# Tuning a minibinder against a VOC domain-containing protein

The target is a VOC domain-containing protein: MNIIVTSIFVQDQDKALDFYTNTLGFVKKHDVPSGAYRWITVVSPEAQEGTELLLEPNEHPAAKEYQKKLFADGIPVTMFGVPDIQEEYQRLINQGVRFTMKPTKTGDITIAVFDDTCGNLIQIIEQQ

The starting minibinder is: SMFARVFYFAFRVMFAVIRGLIELLARGRLTPEIVARELARGRARVLRQIEKHRSELSDAERRALLRGLEETVRDIRNYFLEQLRQ

Structure prediction before any mutation:
């Protein structure tokens, strides 16, 4: 069993695609029109045949409530790895990204949390 | 609302169809006949869900769901038929 697609809810797919590609540096893999919405997936530039992240509409009332409550409680919905968290942090704040947690060393790991402007808090962790 | 729940169900059904069609396209196994068949199956599943919840939907809501479904089916069909021409 392989993880081929996982998803996060987004409030606006066009805004999400712009943020996840132009700001975060993911690569758009699929963009299929589907009525009022699109099937939009992104991948890591280093692993373009790997697991796809679906930028999923939050149309269901439970999805809207899920995003609202986790965001209000400061809970990240997912985690991404970065090779140099201080460099990534500086690059992202220079682009106006709001961090709710600056790079913070906790034990042997360093983490940070930012607002993706799509209804989510995202955790990043330094990986070498 | 029941409208939002059925609307989302329709998207998840059609998103599963899209993912399957992407897989077949990537493997060189997608045909116009398969596109039509898989869309018809997905459309039928959504129509059953709309009917199942008919008493919880206004006539205007039901018509909007049916219109949205036909737009979705058309968009997906046109996309994959274009991909097959390339």
């Amino acid at each position: 069993m392989n993880i081929i697609v996982t998803s996060i809810f987004v409030q606006d797919q066009d805004k999400a695609l712009d943020f996840y590609t132009n700001t975060l540096g993911f690569v758009k893999k699929h963009d299929v029109p589907s009525g009022a919405y699109r099937w939009i997936t992104v991948v890591s530039p280093e692993a373009q045949e790997g697991t796809e992240l679906l930028l999923e509409p939050n149309e269901h009332p439970a999805a809207k409530e899920y995003q609202k409550k986790l965001f209000a409680d400061g809970i990240p919905v997912t985690m991404f790895g970065v090779p140099d968290i201080q460099e990534e942090y500086q690059r992202l704040i220079n682009q106006g990204v709001r961090f709710t947690m600056k790079p913070t060393k906790t034990g042997d790991i360093t983490i940070a949390v930012f607002d993706d402007t799509c209804g989510n808090l995202i955790q990043i962790i330094e990986q070498q | 609302s029941m409208f939002a729940r059925v609307f989302y169900f329709a998207f998840r059904v059609m998103f599963a169809v899209i993912r399957g069609l992407i897989e077949l396209l990537a493997r060189g196994r997608l045909t116009p006949e398969i596109v039509a068949r898989e869309l018809a199956r997905g459309r039928a599943r959504v129509l059953r869900q709309i009917e199942k919840h008919r008493s919880e939907l206004s006539d205007a809501e039901r018509r909007a769901l049916l219109r949205g479904l036909e737009e979705t089916v058309r968009d997906i069909r046109n996309y994959f038929l274009e991909q097959l021409r390339q």

Every structure and binding outcome here is a computed prediction, with no laboratory measurement behind it.

## 1. Y8F

Does the Y8F design retain less affinity for the target than the starting binder? No, it is predicted to retain about the same.

Y8, on the binder's first helix, rests against target F9, E59 and H60 and hydrogen-bonds to E56. Phenylalanine lacks the hydroxyl and loses E56 and E59, but its ring still meets F9 and H60. The hydrogen bond therefore looks dispensable. The start remains the incumbent, our best design so far.

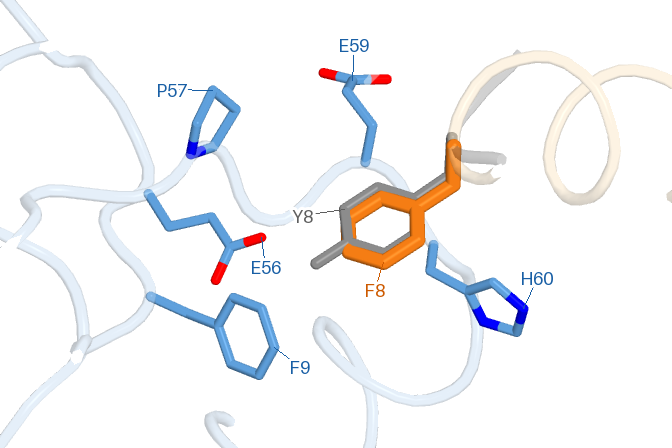
Y8F beside target F9, E56, E59 and H60, with the old side chain in gray, the new one in orange and target residues in blue. Each close-up shows one of several predicted models, with close polar atoms joined by dashes; the text follows the consensus of the predictions, so the two can differ.

## 2. Y8N

What happens to binding in the Y8N design? It is predicted to go down.

Small, polar asparagine reaches only target H60, giving up F9, E56 and E59. Since phenylalanine manages without the last two, the likely cost is the missing ring and its contact with F9. The binder keeps Y8.

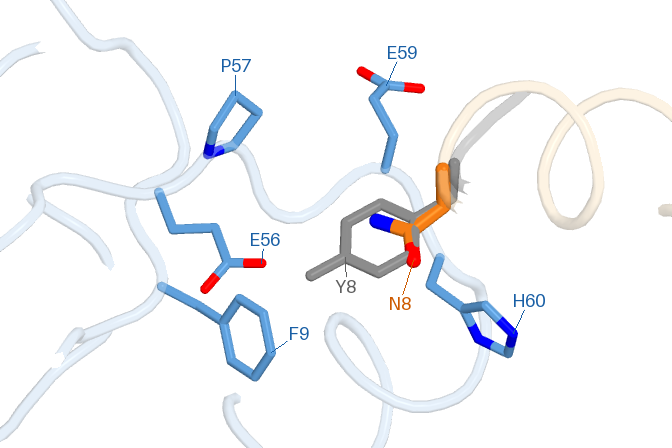
Y8N with target F9, E56, E59 and H60.

## 3. Y8I

Does Y8I reduce how well the binder holds onto the target? Yes, the modelled hold is reduced.

Isoleucine keeps target E59 and H60 but loses F9 and the bond to E56, while binder A4 parts from target P61. Hydrophobicity alone seems insufficient: of the side chains tried here, only the aromatic ones reach F9. Y8 stays.

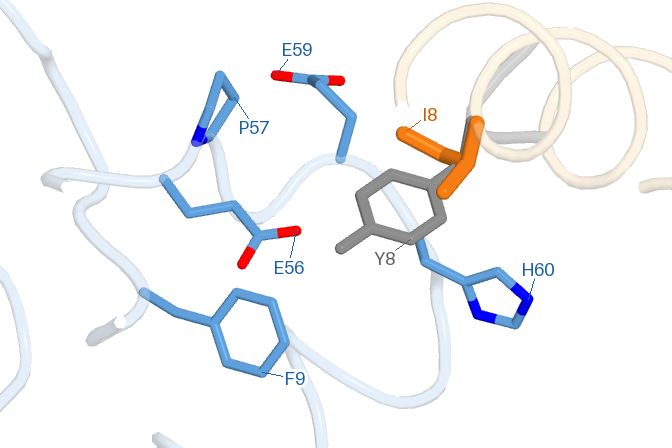
Y8I among target F9, E56, E59 and H60.

## 4. F7Y/F11S

Should we expect F7Y/F11S to improve, impair or maintain binding? The prediction is that it roughly maintains it.

Both first-helix phenylalanines lie against target Y37. Tyrosine at position 7 keeps that contact but drops target E59, and serine at 11 only grazes Y37. Meanwhile, binder F80 picks up target V32. Gains and losses may cancel, though the pair hides each mutation's own effect. Neither is carried forward.

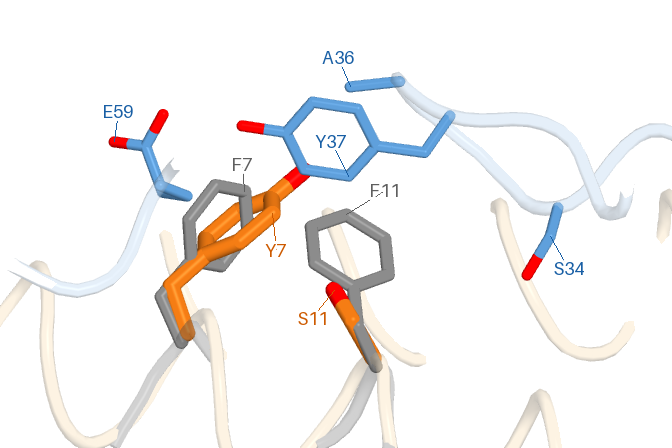
F7Y/F11S near target S34, A36, Y37 and E59.

## 5. R5K/R12V

If you tried R5K/R12V, what would you anticipate for binding? A decline is the computed result.

On the first helix, R5 leans on target H60 and P61, and R12 forms a salt bridge with target E56. Neither replacement keeps a steady contact. Binder A4 also loses target P61, and binder Y8 its bond to E56. Removing the charge pair is a plausible cause, but the blame cannot be assigned to one mutation. Both are dropped.

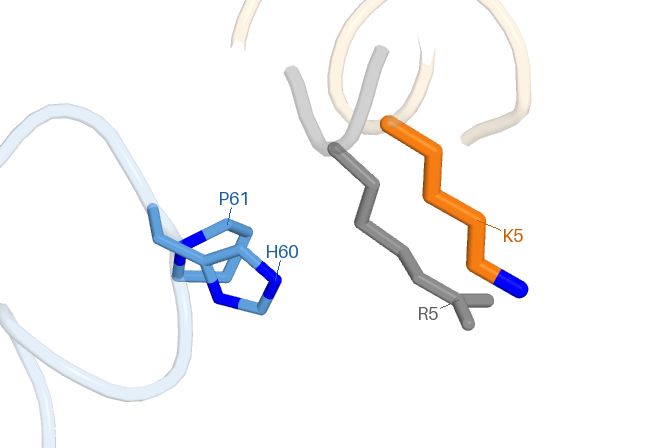
R5K beside target H60 and P61.

## 6. R5E/T72S

Does R5E/T72S retain less affinity than the incumbent? No, it is predicted to hold more.

Glutamate at position 5 stays on target H60, though it misses P61 in this model. On the third helix, serine keeps threonine's contact with target S34 and adds a hydrogen bond to it, and binder I76 now reaches S34 too. Shedding a methyl group may let this helix settle against the target strand, but either mutation could supply the gain. This design becomes the incumbent.

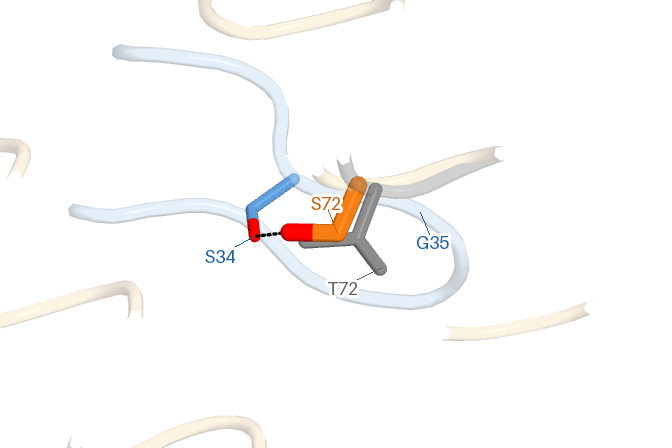
T72S next to target S34 and G35.

## 7. E5F/D75Y

What happens to binding with E5F/D75Y? It is predicted to fall sharply.

Phenylalanine at 5 loses target H60 and finds no steady partner. On the third helix, D75 touches target P33 and hydrogen-bonds to the backbone of G35; tyrosine spreads across P33, S34 and G35 without that bond. Binder E71 gains G35, but S72 loses its packing against target S34, and Y8 its bond to target E56. Added bulk may be a poor substitute for well-placed polar groups, although neither mutation is tested alone. The incumbent stands.

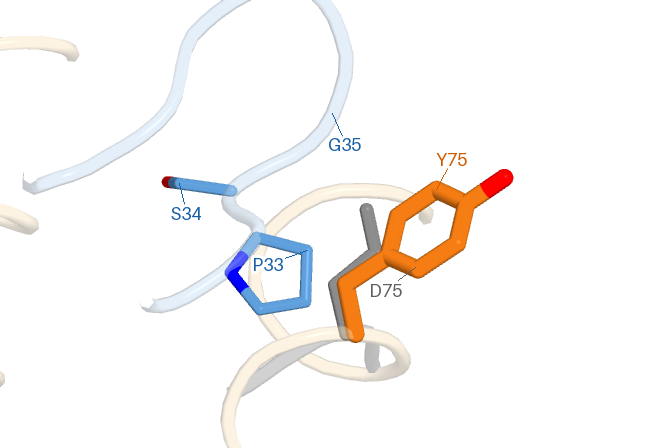
D75Y alongside target P33, S34 and G35.

## 8. F15I

Does F15I loosen the binder's hold on the target? Yes, the predicted hold is much weaker.

F15, midway along the first helix, spans target R38, W39 and P57, all in strands. Isoleucine retains only W39. A broad, flat ring apparently bridges this surface in a way that a shorter, branched side chain cannot. F15 stays.

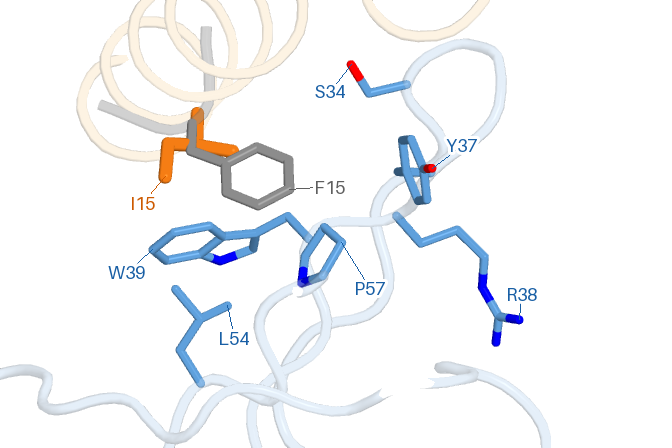
F15I with target Y37, R38, W39, L54 and P57.

## 9. I18A

Would you estimate that I18A improves, impairs or maintains binding? It is expected to impair it.

One turn farther along, I18 sits against target V32 and W39. Alanine hardly reaches either, and binder F15 loses target P57. The larger side chain probably fills a hydrophobic gap and may help seat its neighbour, so I18 is retained.

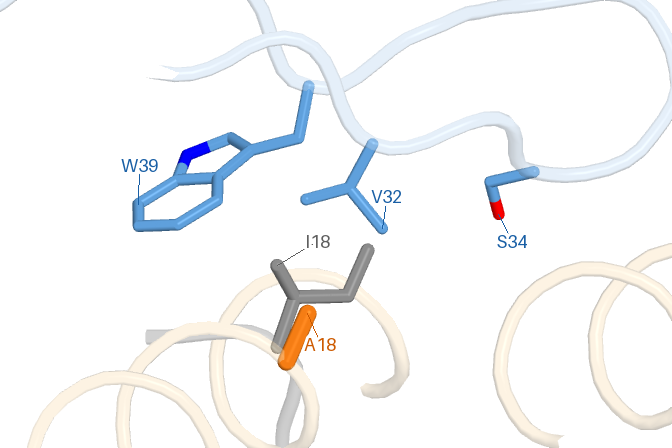
I18A near target V32, S34 and W39.

## 10. F11M

What would you anticipate for binding from F11M? A large predicted improvement.

In the incumbent, F11 touches target Y37, P57 and E59. Methionine keeps Y37 and P57 and releases E59, which binder Y8 now contacts. Binder R12 loses some packing against target E56. A flexible, nonpolar chain may fit between Y37 and P57 better than a rigid ring, though these modest shifts don't explain the size of the gain. This is the new incumbent.

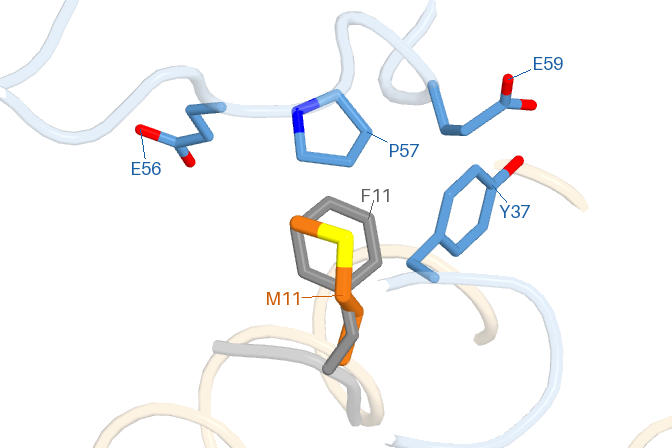
F11M among target Y37, E56, P57 and E59.

## 11. R19K

Does the R19K design keep less affinity than the incumbent? No, its computed affinity is about the same.

R19, on the first helix, lies against target W39. Lysine does too, while adding contact with target V5 and a salt bridge to E52. These bring no clear benefit, perhaps because pairing charges means stripping water from them. The incumbent keeps R19.

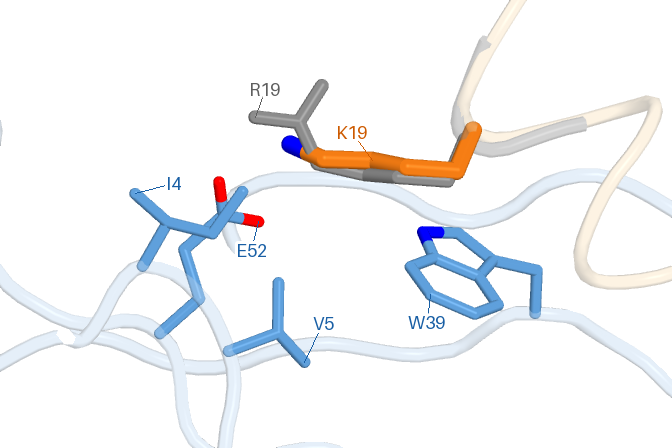
R19K beside target I4, V5, W39 and E52.

## 12. M11Y

Where does binding go with M11Y? Far down, according to the prediction.

Tyrosine still meets target Y37 and P57 and even hydrogen-bonds to the P57 backbone. However, binder Y8 loses target E59, and E5 loses the contact it has with target P61 in the incumbent. As with phenylalanine, a ring here may keep the first helix from settling against that loop. M11 stays.

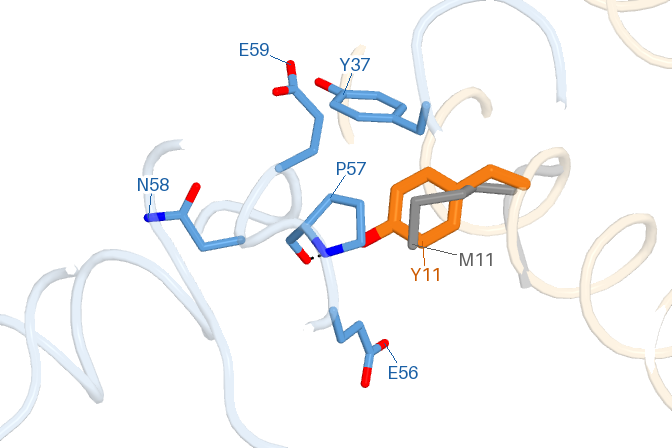
M11Y with target Y37, P57, N58 and E59.

## 13. M11Q/Y79F

Does M11Q/Y79F weaken the binder's grip? Yes, the modelled grip is weaker.

Glutamine is close to methionine in size but polar. It keeps target P57 and loses Y37, and binder Y8 again loses target E59. On the third helix, position 79 covers target V32 and P33 with either ring. The contacts point toward position 11, but the paired mutations leave that unproven. Neither is kept.

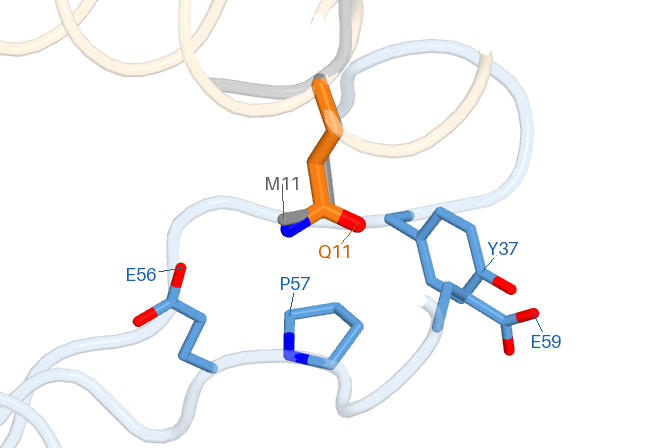
M11Q near target Y37, E56, P57 and E59.

## 14. I22V/F80W

Is I22V/F80W likely to improve, impair or maintain binding? It is predicted to impair it.

Valine at first-helix position 22 still touches target H30 and W39, with one carbon fewer. On the third helix, F80 rests on target V32, which the bulkier tryptophan only brushes. Binder R19 gains a salt bridge to target E52. A poorer hydrophobic fit at either mutated site could explain the decline, and the incumbent is unchanged.

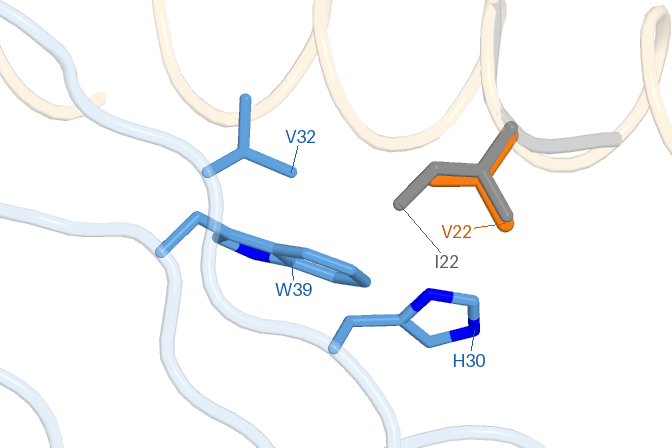
I22V beside target H30, V32 and W39.

## 15. F7N

If you tried F7N, what outcome would you expect? An improvement in predicted binding.

F7 lies against target Y37 and E59, and asparagine trades that packing for a hydrogen bond to Y37. A compact polar partner seems to suit Y37 here better than a ring does; the tyrosine tried earlier at this position makes no such bond. F7N joins the incumbent.

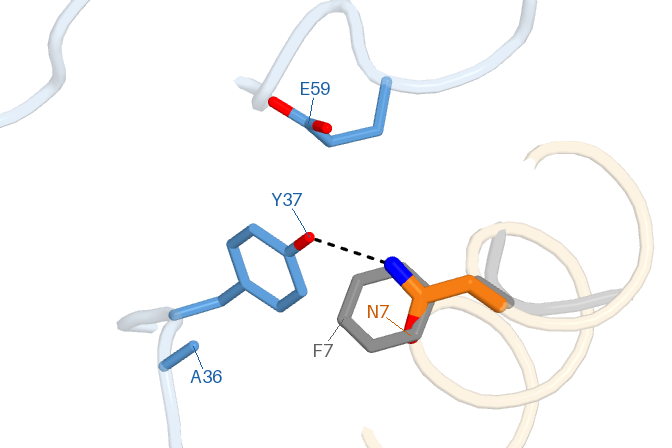
F7N with target A36, Y37 and E59.

## 16. F15D

Does F15D leave the binder with less affinity than the incumbent? Yes, it is predicted to retain less.

F15 now covers target Y37, R38, W39 and P57, whereas aspartate reaches only W39. Binder I22 also loses W39, though M11 gains target E56. Like isoleucine, this short, charged side chain appears unable to replace the ring's broad surface. F15 stays.

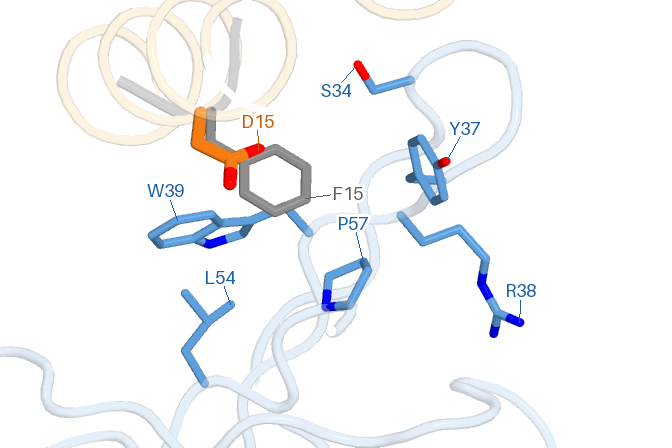
F15D among target Y37, R38, W39, L54 and P57.

## What this target wants from a binder

The best overall is design 15, which carries R5E/F7N/F11M/T72S and is predicted to bind far better than the start, with a confidently modelled interface.

Its sequence is: SMFAEVNYFAMRVMFAVIRGLIELLARGRLTPEIVARELARGRARVLRQIEKHRSELSDAERRALLRGLEESVRDIRNYFLEQLRQ

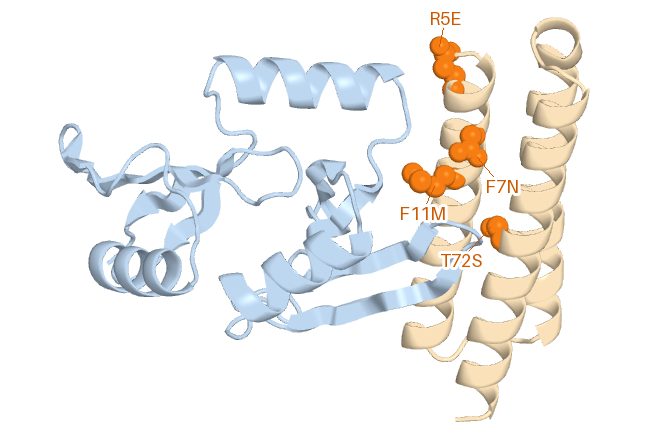
The final complex, with the target in pale blue, the binder in pale orange and side chains that differ from the start as orange spheres.

The predictions favor a largely hydrophobic stripe along the binder's first helix. That means an aromatic ring at 8 for target F9 and H60, flexible methionine at 11 for Y37 and P57, phenylalanine at 15 across Y37 to W39 and P57, and isoleucine at 18 for V32 and W39.

Around that stripe, they favor polar partners, most clearly asparagine at 7 for target Y37. The best design also pairs binder E5 with target H60 and P61, R12 with E56, S72 with S34, and D75 with the G35 backbone, although these positions are only tested in double mutations.

They argue against nonaromatic replacements at binder positions 8 and 15, a ring at 11, and trimming 18 to alanine. An extra hydrogen bond or salt bridge does not guarantee better predicted binding, so check what each one does to the packing around it.